Interviewer: The target is a DUF3841 domain-containing protein from Eubacteriales: MRLWTIQDKAAYDDLCEKGVLHCDAALAGWLKDDLFRKSYDWLVGEMKGRVGEPPQGVEYPVWAWYLLLGKNVKPDLRRVEFRNYVGEHYVIEAEIPDEKILLSDEEYWHLVLNDSYFSDAPEDDDEAEELADKWFAGLPAQEQEQVKRESWKKVFDKACCPWTFVQATFWELRKEQIVSVRKFYGKAKPIEL

The starting minibinder is: SRLRRVAEEVLERLASLGLSDLEGIEALARENARFIQKVLGLPEEEFDVADFVKSVIEGAKRQ

Backbone model:
């Protein structure tokens, strides 16, 4: 599959120096937060069962775009979705073997990130959604966790999701897989604390 | 819609974060801010991601 991953300067320099890019969990602040760690650990478990075990020393995948507005095209950096970058970044186009990739709906991935139940209710039926959420809330707590984690698998199924913005996860990006690289400077303002 | 409901739930969850969540708050707020903006149809002029993330962090400091 043809994919696009956006990486900061440090990650790109590491790829150039070592010939390989892996997700560095020690530098990924979001993996230190208990709120996100559960969701990412769940995804890692699904990846192991679906695309195989990671290389030794790799815990978390690389993330890339597969579909943008339903099309296999590079990111348009003028669009609002790509205006949150601060400083020097690189759009890396790569060809990754299909069998190494897990695809998921990027929008509905936010259900998983936010520890939410993914019901079978029709997309635009708020009443059905409310009934499903009430049913879910009525389950015993231990059953809630099992039912919720099972419901999350729908993010991998294009029949269950809009499949308009589709992300890809895979264990490693090798330099030989790179098709093109574009440097850009993200114009988002850094957060002052 | 379901995505709209998720975006509203994310807003509520972000508003409830406290000091114990500070290390993850920026990443959580950044990841969800673009999702929220897109799903709710907020123009860039009406929704500044950096200001939103800052407001989440300041809210958590007060709790």
């Amino acid at each position: 599959m043809r994919l696009w991953t956006i990486q900061d300067k440090a990650a790109y320099d590491d790829l150039c120096e070592k010939g390989v890019l892996h997700c560095d969990a020690a530098l990924a602040g979001w993996l230190k937060d208990d709120l996100f760690r559960k969701s990412y650990d769940w995804l890692v478990g699904e990846m192991k069962g679906r695309v195989g075990e990671p290389p030794q020393g790799v815990e978390y995948p690389v993330w890339a775009w597969y579909l943008l507005l339903g099309k296999n095209v590079k990111p348009d950096l003028r669009r609002v979705e790509f205006r949150n970058y601060v400083g020097e970044h690189y759009v890396i186009e790569a060809e990754i073997p299909d069998e190494k990739i897990l695809l998921s709906d990027e929008e509905y991935w936010h259900l998983v990130l936010n520890d939410s139940y993914f019901s079978d209710a029709p997309e635009d039926d708020d009443e059905a959604e409310e009934l499903a959420d009430k049913w879910f809330a009525g389950l015993p707590a231990q059953e809630q966790e099992q039912v919720k984690r099972e419901s999350w698998k729908k993010v991998f199924d294009k029949a269950c999701c809009p499949w308009t913005f589709v992300q890809a996860t895979f264990w490693e990006l090798r330099k030989e897989q790179i098709v093109s690289v574009r440097k850009f400077y993200g114009k988002a303002k850094p957060i002052e604390l | 819609s379901r995505l709209r409901r998720v975006a509203e739930e994310v807003l509520e969850r972000l508003a409830s974060l406290g000091l114990s969540d500070l290390e993850g708050i920026e990443a959580l707020a950044r990841e969800n801010a673009r999702f929220i903006q897109k799903v709710l149809g907020l123009p860039e002029e009406e929704f500044d991601v950096a200001d939103f993330v800052k407001s989440v962090i300041e809210g958590a400091k007060r709790q």

Designer: Every structure and outcome here is a prediction, with no measured affinity behind it.

Interviewer: The first variant changes the binder's glycine 24 to proline and glutamate 44 to aspartate. Gly24 has no steady target contact, and Glu44 forms a salt bridge with the target's Arg83. Does this hurt binding?

Designer: No, predicted binding is essentially unchanged, so the starting design remains the parent, the best so far. Pro24 rests against the target's Leu35. Asp44 is shorter but keeps the charge and the salt bridge, which probably makes it an easy exchange.

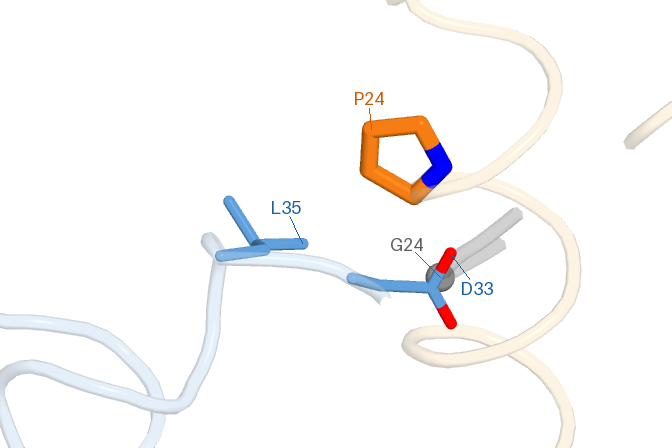
Glycine 24 to proline near the target's Asp33 and Leu35, with the old side chain gray, the new one orange and target residues blue. Dashes in these pictures mark polar contacts in a single prediction; the text goes by what most predictions agree on, which may be fewer bonds.

Interviewer: What happens with arginine 30 to glutamine and isoleucine 57 to methionine? Arg30, in helix 2, lies against the target's Ile191, and Ile57, in helix 3, against its Leu193.

Designer: Binding likely stays put, and the parent stands. Gln30 still meets Ile191, suggesting that this contact needs no positive charge. Met57 loses its hold on Leu193, at no evident net cost.

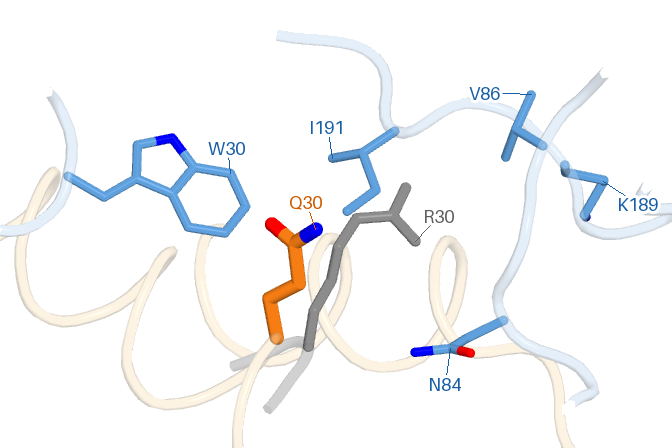
Arginine 30 to glutamine, with the target's Trp30, Asn84, Lys189 and Ile191.

Interviewer: Arg13, in helix 1, touches the target's Leu35 and hydrogen-bonds to the backbone of its Leu113 and Asn114. The binder's Phe35 sits against the target's Glu107 and His110. Are arginine 13 to tyrosine and phenylalanine 35 to glutamate expected to increase affinity?

Designer: No, a large decrease is expected, and both are dropped. No reliable binding arrangement emerges, so I can only infer a cause. Tyrosine cannot reproduce arginine's hydrogen bonding, and glutamate would put a negative charge beside Glu107.

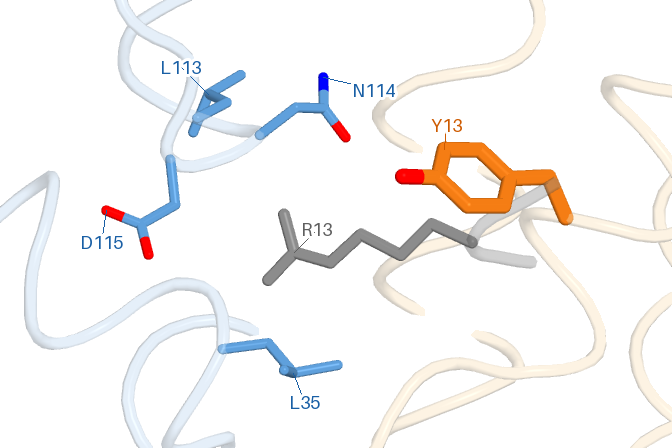
Arginine 13 to tyrosine, overlaid on the parent's pose, with the target's Leu35, Leu113, Asn114 and Asp115.

Interviewer: Give a verdict on glycine 24 to histidine with valine 53 to leucine: tighter, looser or the same? Gly24 makes no lasting contact, and Val53 meets the target's Ile191.

Designer: About the same in the prediction, so neither is kept. His24 only grazes the target's Leu35. Leu53 stays against Ile191, apparently one hydrophobic side chain doing another's job.

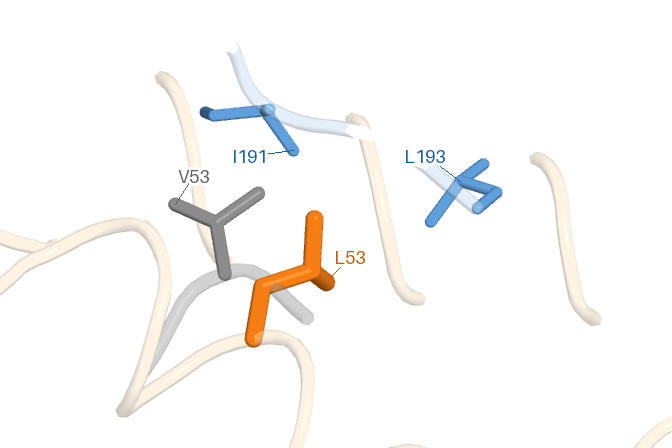
Valine 53 to leucine, with the target's Ile191 and Leu193.

Interviewer: Do glutamate 26 to aspartate and phenylalanine 35 to tyrosine make the binder stick better? Glu26 leans on the target's Ile191, and Phe35 on its Glu107 and His110.

Designer: No, they make predicted binding worse and are discarded. Tyr35 keeps the ring's contacts and adds a hydrogen bond to the backbone of Glu107, while the shorter Asp26 hardly reaches Ile191. The lost packing may matter, or the new hydroxyl may not repay the cost of shedding water.

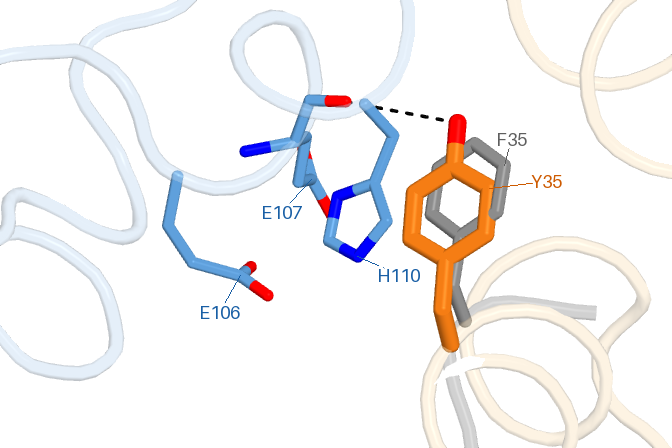
Phenylalanine 35 to tyrosine, with the target's Glu106, Glu107 and His110.

Interviewer: In helix 2, Ile25 has no steady target contact, and Glu31 sits near the target's similarly charged Glu106. Would you expect isoleucine 25 to methionine and glutamate 31 to valine to help engagement?

Designer: No, they should hinder it severely, so the parent stays. The modelled complex is too uncertain to read. Removing a repulsion sounds helpful, but valine is short and forms helices less readily, and Met25 might disturb the binder's own packing.

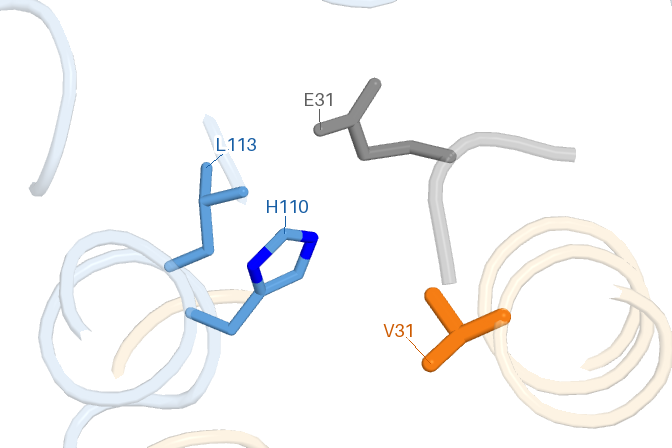
Glutamate 31 to valine, overlaid on the parent's pose, with the target's His110 and Leu113.

Interviewer: Do isoleucine 25 to lysine and lysine 38 to leucine hurt binding? Ile25 is off the interface, while Lys38 pairs with the target's Glu107 and touches its Phe165.

Designer: No, predicted binding barely moves, and neither is retained. Lys25 stays clear of the target, and Leu38 touches Glu107 without a salt bridge. The binder shifts, and its Arg34 and Glu44 pair with the target's Glu81 and Arg79, perhaps compensating. This tolerance at position 25 casts suspicion on Val31 in the previous variant, without proving it responsible.

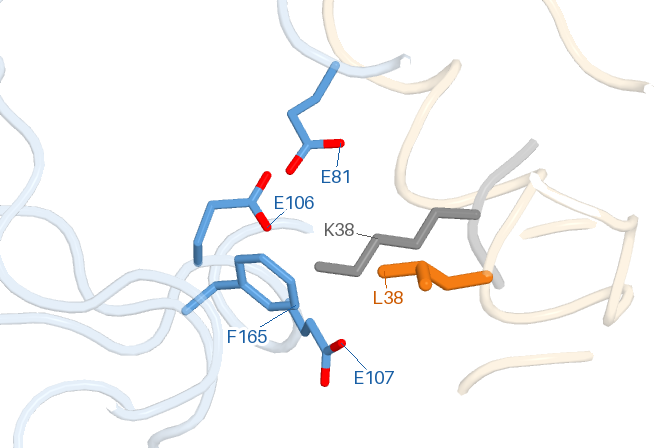
Lysine 38 to leucine, with the target's Glu81, Glu106, Glu107 and Phe165.

Interviewer: What happens with leucine 3 to lysine and arginine 5 to alanine? In helix 1, Leu3 contacts the target's Glu107 and Tyr108, and Arg5 forms salt bridges with its Glu129 and Asp133.

Designer: Binding likely stays level, leaving the parent in place. Lys3 still touches Tyr108 and pairs with Glu107 and Glu123, but Ala5 loses contact and the binder's Arg2 gives up its bridge to Glu123. Gains and losses on this acidic surface may cancel.

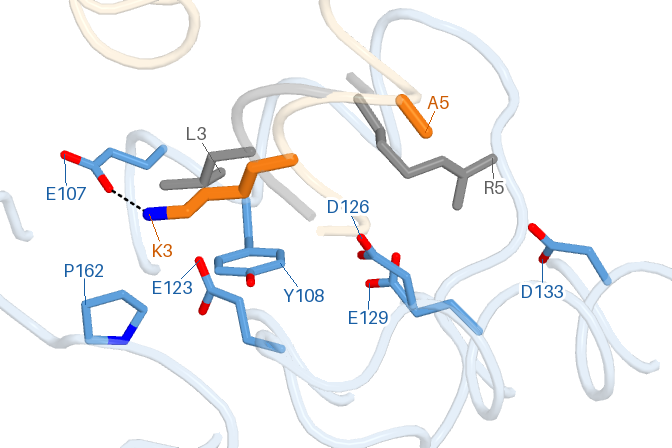
Leucine 3 to lysine and arginine 5 to alanine, with the target's Glu107, Tyr108, Glu123, Glu129 and Asp133.

Interviewer: Are glycine 24 to lysine and alanine 50 to asparagine expected to increase affinity? Gly24 lacks a steady partner, and Ala50, in helix 3, brushes the target's Lys189 and Ile191.

Designer: Yes, a large increase is expected, and this becomes the parent. Lys24 lies against the target's Leu35, while Asn50 lightly touches the loops around its Arg83 and Lys189. Pro24 also reaches Leu35 without a gain, so that contact alone is no explanation. Lysine's helix preference or its charge near the target's Asp33 might contribute, but the credit belongs to the pair.

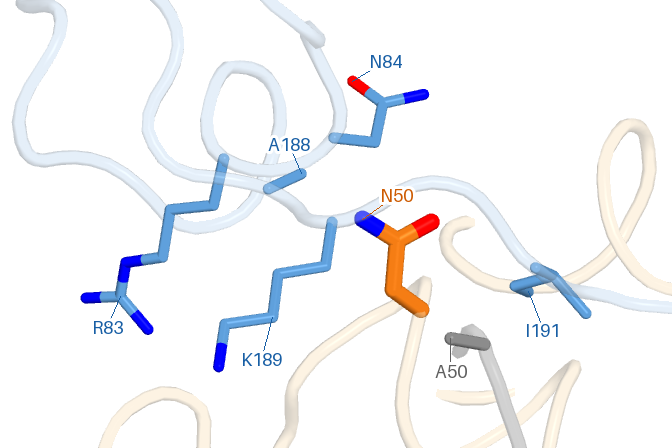
Alanine 50 to asparagine, with the target's Arg83, Asn84, Ala188, Lys189 and Ile191.

Interviewer: What is your verdict on glutamate 9 to glutamine with valine 53 to methionine? Glu9 now only skims the target's Ser116, and Val53 rests on its Ile191.

Designer: Looser, according to the prediction, so both are set aside. Gln9 and Met53 touch the same partners as before, and the contacts do not explain the loss.

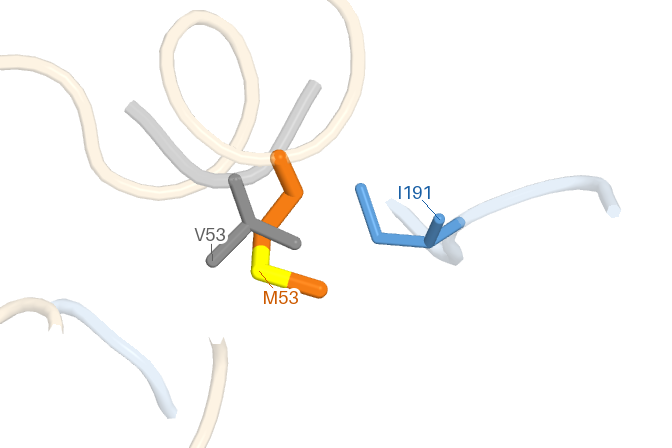
Valine 53 to methionine, with the target's Ile191.

Interviewer: Do arginine 5 to alanine and asparagine 50 to glycine improve binding? Arg5 touches the target's Glu129 and pairs with its Asp133, and Asn50 has those light loop contacts.

Designer: No, predicted binding stays roughly where it was, and the parent is unchanged. Ala5 leaves the interface, and Gly50 just brushes Ile191. Neither original side chain seems essential, which hints that Lys24 matters more in the earlier gain.

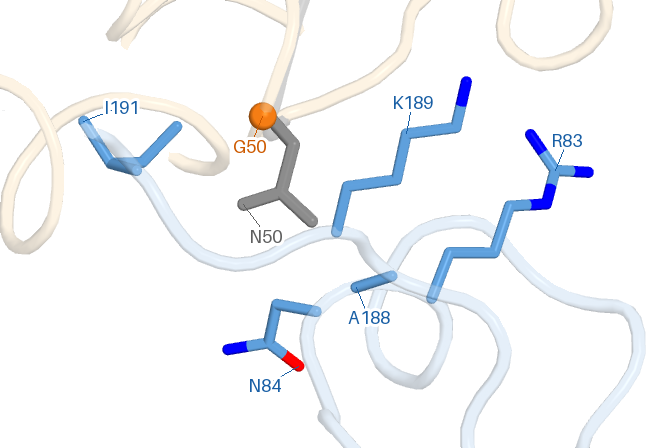
Asparagine 50 to glycine, with the target's Arg83, Asn84, Ala188, Lys189 and Ile191.

Interviewer: Would you expect alanine 27 to histidine and lysine 54 to arginine to help? Ala27 scarcely reaches the target's Phe36, and Lys54 scarcely reaches its Ile191.

Designer: Yes, they should help, and both go into the new parent. His27 nestles against the target's Trp30, Leu35 and Phe36 and hydrogen-bonds to its Asp33. A ring with polar nitrogens plausibly suits that mix of hydrophobic and acidic neighbours. Arg54 also settles onto Ile191, so either replacement could contribute.

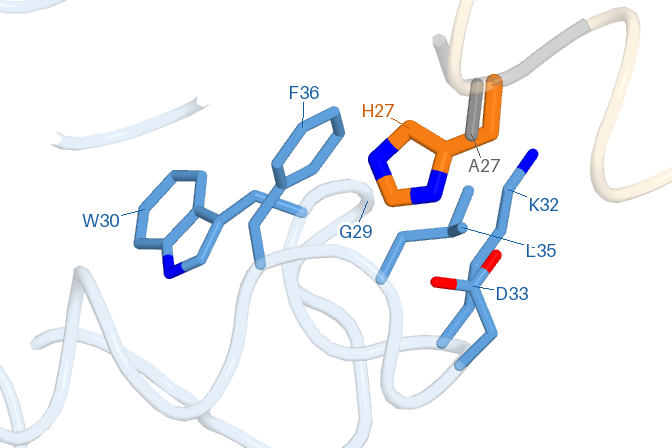
Alanine 27 to histidine, with the target's Trp30, Asp33, Leu35 and Phe36.

Interviewer: Do arginine 2 to tyrosine and histidine 27 to tyrosine hurt binding? His27 sits as you describe. Arg2 lies against the target's Tyr108 and Phe118, pairs with its Glu123 and Glu129, and hydrogen-bonds to the backbone of its Ala121.

Designer: Yes, they hurt predicted binding badly and are dropped. Tyr2 keeps the aromatic contacts and hydrogen-bonds to Tyr108, but forms no salt bridges. Tyr27 still meets Trp30 and Phe36 but loses the bond to Asp33. Ring packing probably cannot replace those polar interactions, though the blame cannot be divided.

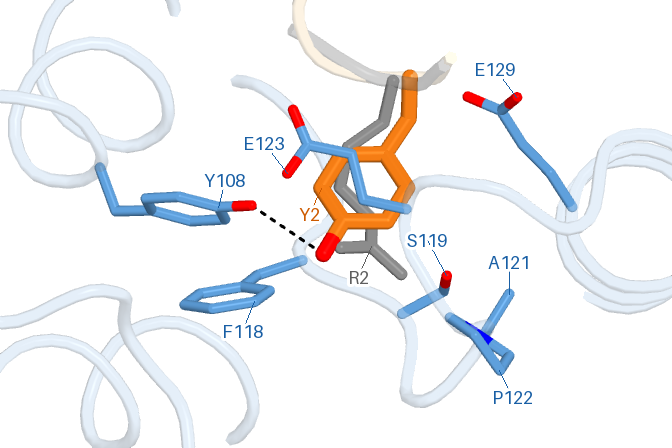
Arginine 2 to tyrosine, with the target's Tyr108, Phe118, Ala121, Glu123 and Glu129.

Interviewer: What happens with serine 1 to lysine and glutamate 44 to isoleucine? Ser1 hydrogen-bonds to the target's Glu123 and, through its backbone, to Asp126. Glu44, in a loop, now pairs with the target's Arg79 and touches its Val80.

Designer: Binding likely falls sharply, so the parent stays. Despite its complementary charge, Lys1 only grazes those acidic residues. Ile44 keeps the Val80 contact but cannot form the salt bridge. Lost polar bonds at either site could be responsible.

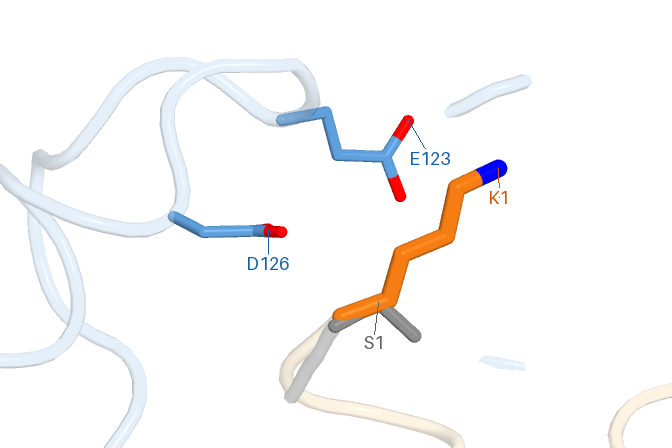
Serine 1 to lysine, with the target's Glu123 and Asp126.

Interviewer: Are valine 6 to tryptophan and glutamate 44 to tryptophan expected to increase affinity? Val6 sits against the target's Leu111 and Asn114, and Glu44 has its bridge to Arg79.

Designer: No, a large decrease is expected, and neither is kept. Trp6 meets Leu111 and Ser116, and its bulk may displace helix 1, since the binder's Arg2 loses its bridge to Glu123 and Leu3 leaves Leu111. Trp44 lies against the target's Arg79, Val80 and Arg83 with no charge to offer. Both uncharged replacements at position 44 accompany large losses, whereas aspartate is tolerated, suggesting that the acid matters.

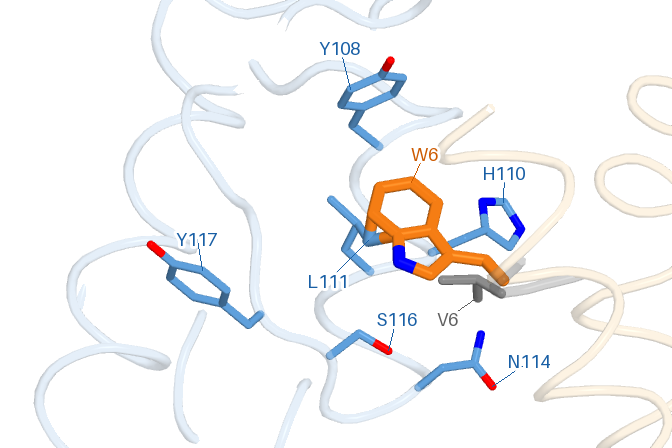
Valine 6 to tryptophan, with the target's Tyr108, His110, Leu111, Asn114 and Ser116.

Interviewer: Which design is best overall?

Designer: The one carrying Lys24, His27, Asn50 and Arg54, which is predicted to bind far better than the start: SRLRRVAEEVLERLASLGLSDLEKIEHLARENARFIQKVLGLPEEEFDVNDFVRSVIEGAKRQ

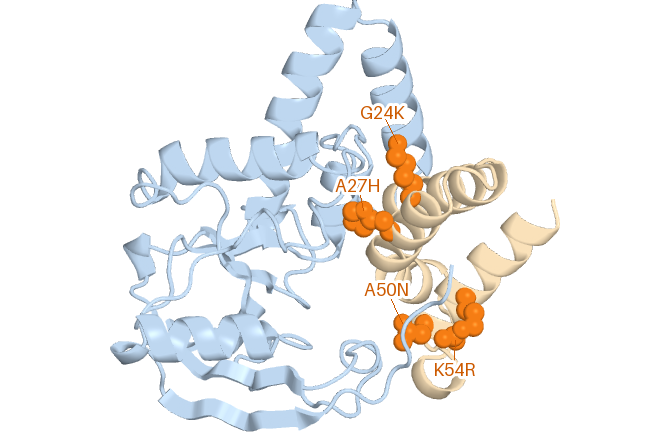
The final complex, with the target pale blue, the binder pale orange and side chains that differ from the start as orange spheres.

Interviewer: What does this target want from a binder?

Designer: The replacements come in pairs, so each preference is an inference. In helix 1, the predictions favor Arg2 between the target's aromatic rings and its Glu123 and Glu129, with Ser1 hydrogen-bonding alongside and a compact Val6 against Leu111. In helix 2, they favor Lys24 and His27 at the target's loop from Trp30 to Phe36, and Phe35 against its His110. Glu31 looks worth keeping, as it ends up hydrogen-bonded to the target's Tyr40. Position 44 appears to need an acid facing Arg79 or Arg83, while the binder's Glu26, Val53 and Arg54 cover the target's Ile191.

Binder positions 5, 38 and 50 seem more forgiving. The predictions argue against trading the polar anchors for hydrophobic bulk, crowding position 6, or placing an acid at position 35 beside the target's Glu107.